The target is SsgA from Kitasatospora.

Target sequence: MRVRFPESPSPDLEVDALLRYASQDPFAVCLTFPFDDGFVERYFCRGLLEIGRHQEAGLGDVTIAPGKSGTVIVRLHGAHGSTSVVVPTDDLGAFLADAYALVPVGAEHLHLDLDTVLVRLLAPPRRKDA

Starting antibody Fv, numbered sequentially along each chain (H: marks heavy-chain residues and L: light-chain residues; target residues have no prefix): VH: QVQLVQSGAEVKKPGSSVKVSCKASGGIDSNYKLSWVRQAPGQGLEWMGGIKSSNGTANYAQKFQGRVTITADESTSTAYMELSSLRSEDTAVYYCARYDYGRYNREFWGQGTLVTVSS VL: DIQMTQSPSSLSASVGDRVTITCRASQSINRNLNWYQQKPGKAPKLLIYATIFLGSGVPSRFSGSGSGTDFTLTISSLQPEDFATYYCQQTYSNTRTFGQGTKVEIK

Computed backbone of the complex, before any changes:
């Protein structure tokens, strides 16, 4: 999908970015875009994207809100400041429909390693914490 | 510059176990995924299992469930793969591969470790 | 585990040819597919990440496409250094399976 970085030196330049969803990270989505000689990716909450298409949502590291007609603004907050990404709402909607068809709302936990999760929850406190 | 250095070649008898190490050095990231991949002579790549820094747990291919154990020692930046109940068909080159996804997304491969299982 | 099926198993081509390799997943993997190149005696090298992103230092004659279950690696003009075996890998699930590989040989 074509996205823009309005706070960049070239705010109107469209860049090819990819949203993807993997069951190994069932609550998250990943945005990947070109950077220098390679690529960069950012992970954020899948449910936040769905809410943020319609009203401002999120706190801290990621906020998502409707933008100008046909767009959604994703703000990513990091150690070096924040970055806004303008995403077409129709592309985002199509992506989310596919992601929720793969793992429906409420079925995310079925794709976690429950044995590993239970071991971690039942493990004794770390030495520092104990 | 990140480097992955694996332990040396091994010759093993059927029924024994092997433990291969993979030491990461250089500007490595605390956010990573690490995989063990093997390749029998003249055959393709076979994903055996992996570990994620995010939850510290291992996942295994169904074929190897119960025979493979993958661990990591964060203090030495070393990962281990132990394969038990060795058979001749386990003769292969064993690779570790590390994907760092923190600041810069990069993938690194070890040099491979030849494990030969012969009677 | 998700099964990955590559086509063809091998192919013969000449320098300058356009080469297309396909990969099919047994279920939808969204866009979670990597391509690797491997030369004899060497570790695999990441060519394409997440269907479309070139790995570091990978020449622009390589491109990837697809979504869901069907994916393609394309080499627009084959070079002498491109004779190798190519593998796809799904990264959708925790058990990141490879395809069987496609060997590209000199015609």
């Amino acid at each position: 999908m074509r996205v823009r970085f309005p706070e960049s030196p070239s705010p109107d330049l469209e860049v090819d970015a990819l949203l993807r969803y993997a069951s190994q990270d069932p609550f998250a989505v990943c945005l990947t875009f070109p950077f220098d000689d390679g690529f960069v990716e950012r992970y954020f909450c899948r449910g936040l994207l769905e809410i943020g298409r319609h009203q401002e949502a999120g706190l801290g590291d990621v906020t998502i809100a409707p933008g100008k007609s046909g767009t959604v603004i994703v703000r990513l907050h990091g150690a070096h400041g924040s970055t806004s990404v303008v995403v077409p709402t129709d592309d985002l909607g199509a992506f989310l429909a596919d992601a929720y068809a793969l793992v429906p709302v409420g079925a995310e936990h079925l794709h976690l390693d429950l044995d590993t999760v239970l071991v971690r929850l039942l493990a004794p406190p770390r030495r520092k914490d104990a | 510059q990140v480097q992955l250095v694996q332990s040396g070649a091994e010759v093993k008898k059927p029924g024994s176990s092997v433990k291969v190490s993979c030491k990461a050095s250089g500007g490595i990231d605390s956010n990573y995924k690490l995989s063990w991949v093997r390749q029998a002579p003249g055959q393709g790549l076979e994903w055996m299992g992996g570990i994620k820094s995010s939850n510290g747990t291992a996942n295994y291919a169904q074929k190897f469930q119960g025979r493979v154990t993958i661990t990591a020692d964060e203090s030495t930046s070393t990962a281990y793969m132990e394969l038990s109940s060795l058979r001749s068909e386990d003769t292969a080159v064993y690779y570790c591969a590390r994907y760092d996804y923190g600041r810069y997304n990069r993938e690194f491969w070890g040099q491979g470790t030849l494990v030969t299982v012969s009677s | 585990d998700i099964q990955m099926t590559q086509s063809p198993s091998s192919l013969s081509a000449s320098v300058g040819d356009r080469v297309t390799i396909t990969c099919r997943a047994s279920q939808s993997i969204n866009r979670n597919l990597n391509w690797y190149q491997q030369k004899p005696g060497k570790a695999p090298k990441l060519l394409i990440y997440a269907t479309i992103f070139l790995g570091s230092g990978v020449p622009s004659r390589f491109s990837g496409s697809g979504s869901g279950t069907d994916f393609t690696l394309t080499i627009s003009s084959l070079q002498p250094e491109d004779f190798a075996t190519y593998y796809c890998q799904q990264t959708y699930s925790n058990t990141r399976t490879f395809g069987q590989g496609t060997k590209v040989e000199i015609k």

Every structure and outcome here is a computed prediction, and none has been tested by experiment.

The binder is first changed by H:Arg103Thr, L:Asn30Val and L:Phe53Leu, and a large impairment of binding is predicted. In the starting design, H:Arg103 only grazes His80, L:Asn30 hydrogen-bonds to the Tyr21 backbone, and L:Phe53 in CDR-L2 rests on a mostly nonpolar patch of Ala17, Leu18, Thr32, Phe33, Pro34 and Phe39. The mutant has no reliable pose to inspect. Valine cannot make that side-chain hydrogen bond and leucine offers less surface than phenylalanine, so either could contribute.

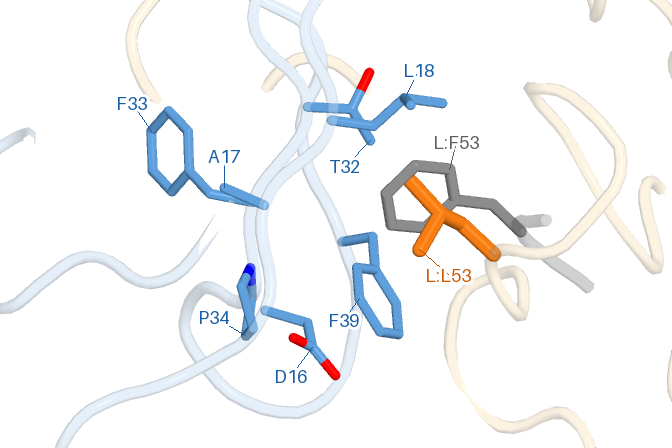
L:Phe53Leu near Leu18, Phe33, Pro34 and Phe39, with the old side chain gray, the new one orange and target residues blue. Dashes in these pictures mark polar contacts in a single prediction; the discussion ignores those that don't recur across predictions.

The H:Arg103His, L:Tyr49His mutant should bind more tightly than the starting design. The framework residue L:Tyr49 hydrogen-bonded to Arg20 and Glu41; the smaller histidine lets go of Arg20 but keeps the Glu41 bond and the packing on Phe39. The pose shifts, and CDR-H3 settles along the target's strand: H:His103 bonds through its backbone to Arg42, H:Tyr101 packs on Tyr43, and H:Asn105 reaches Val40 and Arg42. These gains seem to outweigh lost bonds, including those to the Tyr21 backbone. Both mutations carry forward as the running best.

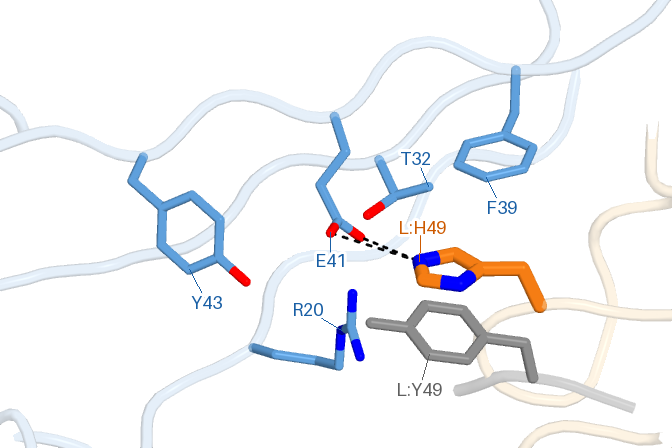
L:Tyr49His with Arg20, Phe39 and Glu41.

What H:Tyr99Lys and H:Asn105Tyr do to predicted binding is weaken it greatly. Both CDR-H3 residues hydrogen-bonded to Glu41, with H:Asn105 using its backbone and also bonding to Arg42. The binder now docks differently, the lysine forming a salt bridge with Asp37 and the tyrosine lying on Val15. An attractive new charge pair evidently need not repay the loss of the original arrangement.

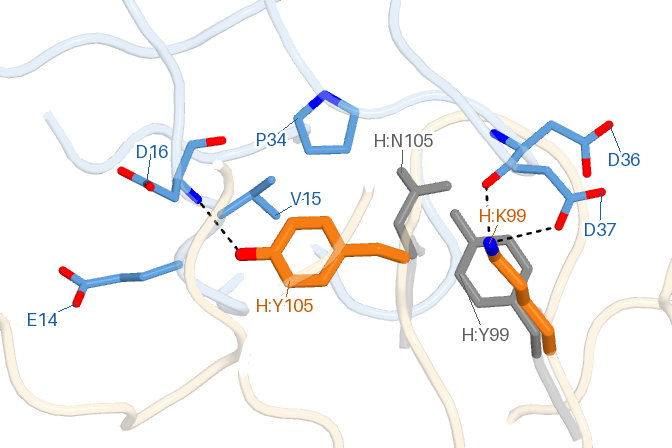
H:Asn105Tyr and H:Tyr99Lys near Val15, Asp36 and Asp37, with the old binder laid onto the new pose.

If you make H:Asn105Phe, L:Asn32Tyr and L:Phe53Leu in the running best, predicted binding goes down sharply. In another altered pose, H:Phe105 leaves the strand for Asp37, and L:Tyr32 in CDR-L1 trades a hydrogen bond to Arg20 for packing on Gly38. L:Leu53 still touches Thr32, Phe33 and Pro34 but misses Ala17, Leu18 and Phe39. Several anchors change together, so none can be blamed alone.

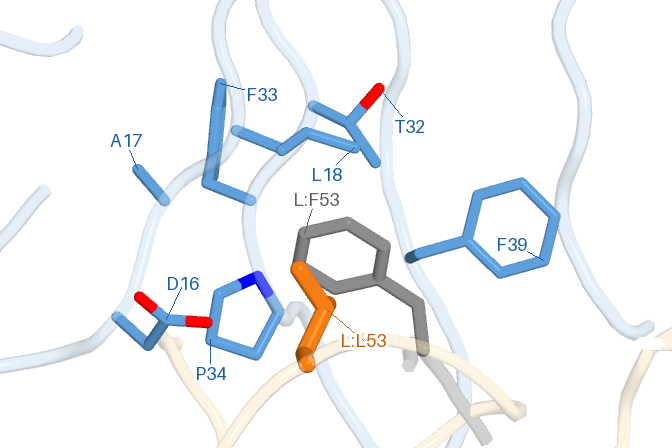
L:Phe53Leu amid Ala17, Leu18, Thr32, Phe33, Pro34 and Phe39.

The computed outcome of H:Tyr99His and H:His103Leu is a large loss of binding. H:His99 packs on Phe39 but lacks the tyrosine's bond to Glu41, perhaps because it is shorter. H:Leu103 merely brushes Arg42 and its neighbors, without the earlier backbone bond. As the pose shifts, H:Asn105 also releases Arg42. New packing appears on Phe35, Phe39 and Glu41, but seems a poor substitute for the polar contacts.

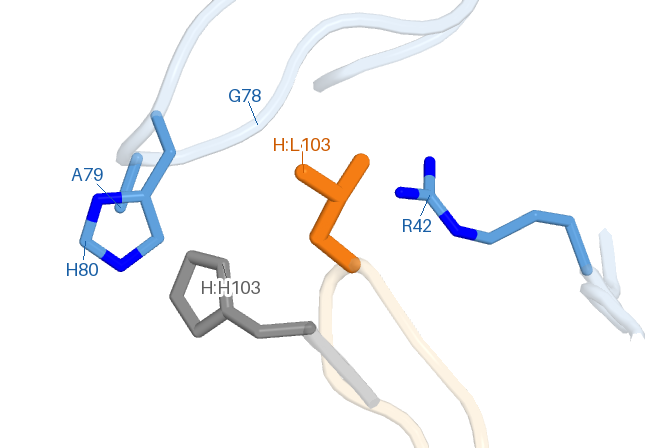
H:His103Leu beside Arg42, Gly78 and His80.

As a result of H:Thr57Ile, L:Ala50Val and L:Leu54Gln, predicted affinity decreases. H:Thr57 in CDR-H2 had no stable contact in the running best, whereas isoleucine packs on Val119 and Arg120. L:Val50 presses on Leu18 and Arg20, which alanine only skimmed, and L:Gln54 stays as marginal to Gly38 and Phe39 as leucine was. The contacts do not explain the decline, a reminder that more contact need not mean a better design.

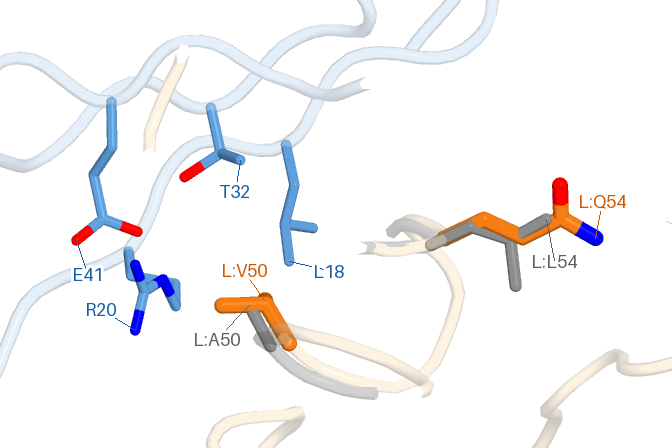
L:Ala50Val and L:Leu54Gln, with Leu18, Arg20, Thr32 and Glu41.

The binder is next changed by L:His49Tyr and L:Ser56Asn, and what follows is a severe predicted impairment. The restored tyrosine keeps the Phe39 and Glu41 contacts and adds Thr32, while L:Asn56 loses serine's hydrogen bond to Asp37. The pose shifts, and CDR-H3 gives up the contacts with Arg42 and Tyr43 that arrived with the two histidines. This suggests that the smaller ring at L:49 helps CDR-H3 seat itself, although the lost Asp37 bond may also matter.

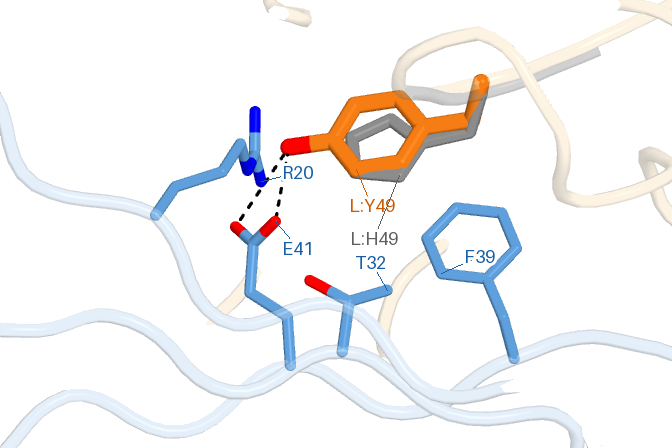
L:His49Tyr with Arg20, Thr32, Phe39 and Glu41.

The H:Tyr99Lys, H:Asn105Asp, L:His49Tyr mutant should bind far less tightly than the running best. All three original residues hydrogen-bonded to Glu41, and no dependable pose emerges once they are replaced. Aspartate would put a negative charge near that glutamate, which is one plausible cost among several.

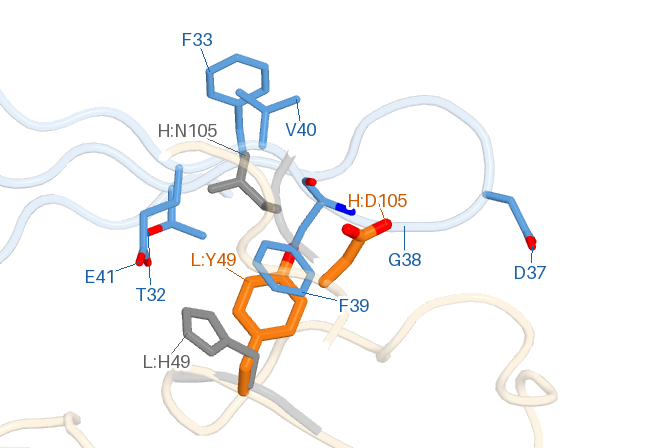
L:His49Tyr and H:Asn105Asp near Phe39, Val40 and Glu41, with the mutant laid onto the earlier design's pose.

What H:Gly102Pro, H:Tyr104Arg and H:Asn105Tyr are expected to do to binding is leave it about as it is. Proline, like glycine, makes only glancing contact at Arg42. H:Arg104 packs on Phe35 and forms a salt bridge with Asp36, where tyrosine had barely reached His80. H:Tyr105 loses asparagine's bonds but stays on Phe39 and Glu41, pairing its backbone with that of Phe39.

In the shifted pose, H:Lys33 and H:Lys52 gain polar contacts around Gln24 and Asp25, while H:Tyr99 releases Glu41 and L:Ser56 releases Asp37. The exchanges appear to cancel, and the running best stands. Tyrosine at H:105 can therefore be tolerated, which casts suspicion on its earlier partner, H:Tyr99Lys.

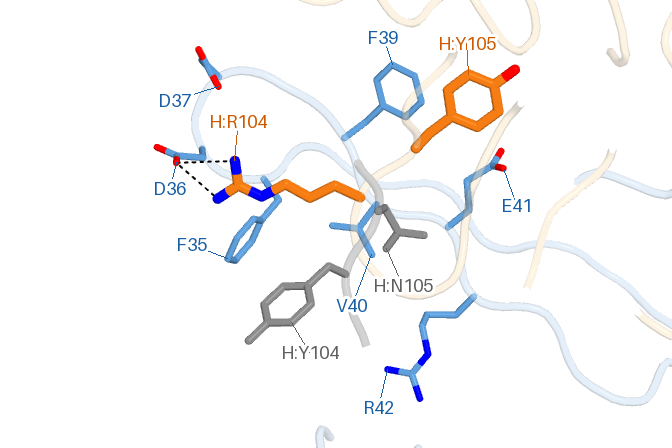
H:Asn105Tyr and H:Tyr104Arg with Phe35, Asp36, Phe39 and Glu41.

If you make H:Tyr99Lys and L:Arg31Asn, predicted binding drops steeply. The lysine again abandons Glu41 for Asp36 and Asp37 in a different pose, and L:31 moves from Leu18 to Phe39. Seeing this twice with different partners suggests that a positive charge at H:99 draws the binder toward the acidic loop.

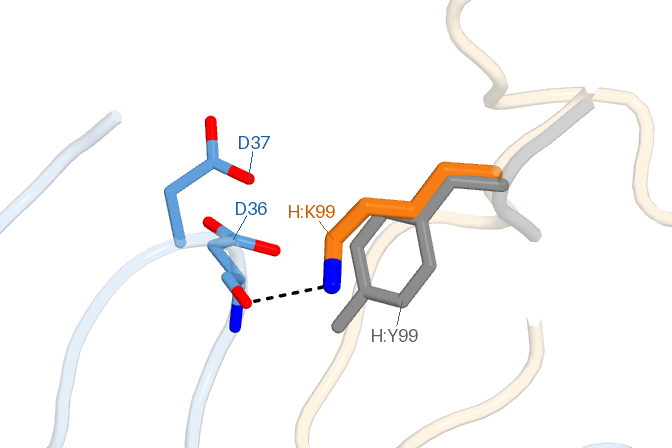
H:Tyr99Lys beside Asp36 and Asp37, with the old binder laid onto the new pose.

The predicted outcome of L:Phe53Ile and L:Asn94Ser is a major loss of binding. No trustworthy pose is found. L:Asn94 in CDR-L3 hardly touched Gln24, so losing L:Phe53 is the likelier cause. As with leucine, a branched aliphatic side chain probably cannot cover the patch that the flat ring spans.

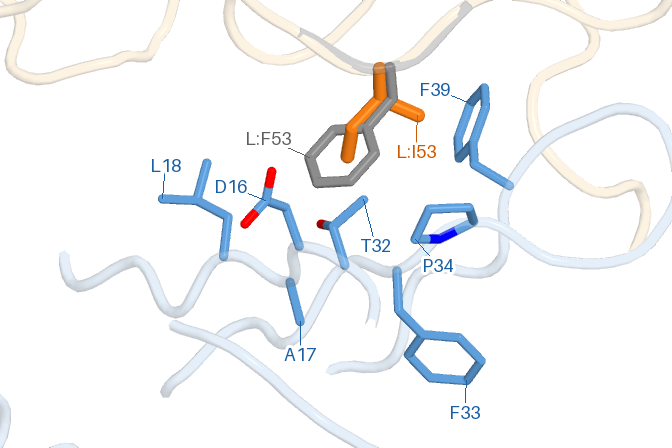
L:Phe53Ile near Leu18, Phe33, Pro34 and Phe39, with the mutant laid onto the earlier design's pose.

As a result of H:Tyr101Phe, L:Asn32Thr and L:Thr91Glu, predicted affinity increases. H:Phe101 keeps the packing on Tyr43, adds Glu41, and bonds through its backbone to Arg42. L:Thr32 preserves asparagine's hydrogen bond to Arg20. L:Thr91 had grazed Arg20, but the glutamate makes no lasting contact, so no salt bridge can be credited.

With a shift in pose, H:His103 exchanges its Arg42 bond for packing on His80, H:Tyr104 meets Asp36, and H:Asn105 pairs backbones with Phe39. A closer CDR-H3 fit is a reasonable explanation, though no mutation is isolated. All three join the running best.

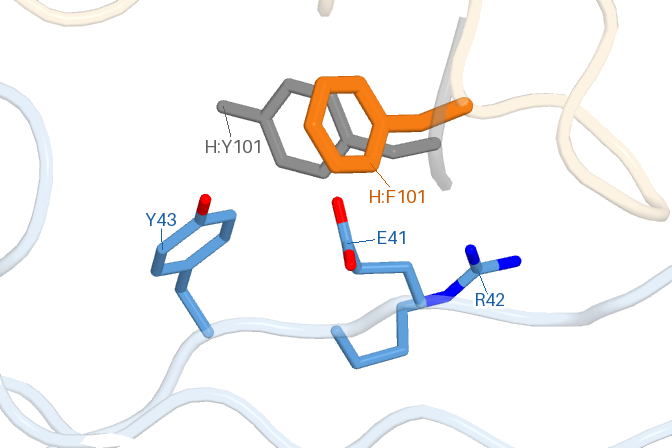
H:Tyr101Phe with Glu41, Arg42 and Tyr43.

The binder is then changed by H:Asp29Leu and L:Ala50Arg, and the prediction is a heavy impairment. The mutant yields no credible pose. H:Asp29 in CDR-H1 had no regular contact, while L:Ala50 sat at the edge of Leu18 and Arg20. Arginine there could crowd the site and repel Arg20. Together with the valine result, this hints that L:50 is best kept small.

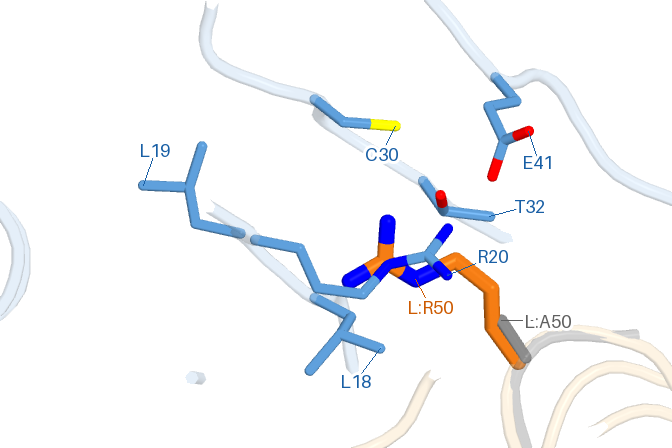
L:Ala50Arg near Leu18 and Arg20, with the mutant laid onto the earlier design's pose.

The H:Lys33Arg, L:Asn30Thr, L:Leu54His mutant should bind much less tightly than the running best. H:Arg33 loses lysine's hydrogen bond to Tyr43, L:Thr30 loses asparagine's bond to the Tyr21 backbone, and L:His54 remains peripheral. H:Phe101 also drops its bond to Arg42, and L:Thr32 now only packs on Arg20. Even conservative swaps seem able to upset hydrogen bonds that depend on exact reach.

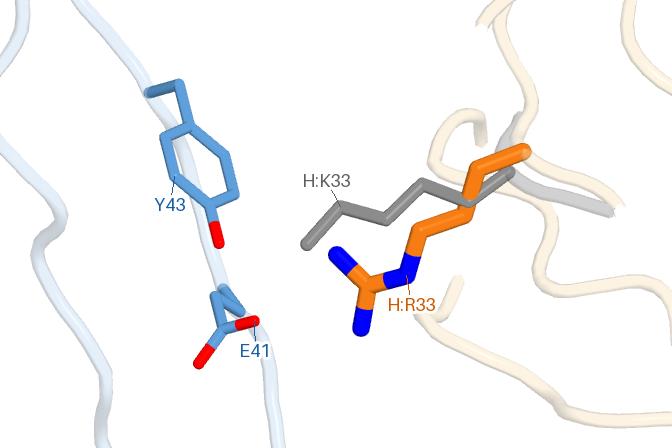
H:Lys33Arg beside Glu41 and Tyr43, with the old binder laid onto the new pose.

The best design overall carries H:Tyr101Phe, H:Arg103His, L:Asn32Thr, L:Tyr49His and L:Thr91Glu. It has a confidently modelled interface and is predicted to bind far better than the starting design.

Final sequence: VH: QVQLVQSGAEVKKPGSSVKVSCKASGGIDSNYKLSWVRQAPGQGLEWMGGIKSSNGTANYAQKFQGRVTITADESTSTAYMELSSLRSEDTAVYYCARYDFGHYNREFWGQGTLVTVSS VL: DIQMTQSPSSLSASVGDRVTITCRASQSINRTLNWYQQKPGKAPKLLIHATIFLGSGVPSRFSGSGSGTDFTLTISSLQPEDFATYYCQQEYSNTRTFGQGTKVEIK

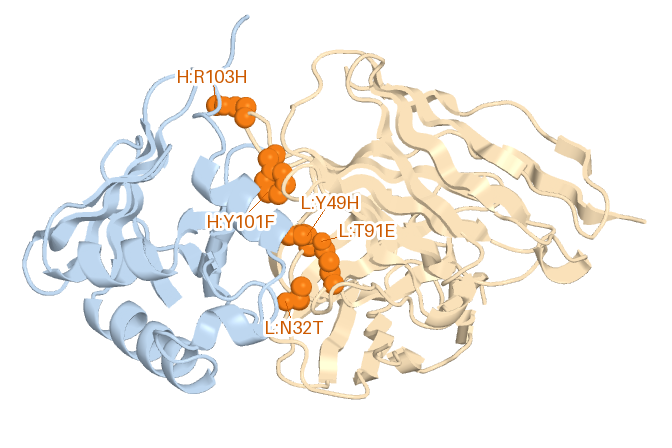
The final complex, with the target pale blue, the binder pale orange and side chains that differ from the start as orange spheres.

The predictions favor a binder that lies along the target's strand from Phe39 to Tyr43. Tyrosine at H:99 and histidine at L:49 hydrogen-bond to Glu41 and pack on Phe39. Phenylalanine at H:101 covers Glu41 and Tyr43, histidine at H:103 meets Phe35 and His80, and the CDR-H3 backbone bonds to Phe39 and Arg42. Asparagine suits H:105, though tyrosine is tolerated in one combination. Alongside, the nonpolar patch around Leu18 and Phe33 appears to want the aromatic ring of L:Phe53. Polar side chains of the right length secure the edges: H:Lys33 to Tyr43, L:Asn30 to the Tyr21 backbone, L:Thr32 to Arg20 and L:Ser56 to Asp37.

The predictions disfavor lysine or histidine at H:99, aliphatic replacements at L:53, a return to tyrosine at L:49 and added bulk at L:50. Because every mutant combines mutations, these preferences are inferences, firmest at H:99 and L:53, where the pattern recurs most often.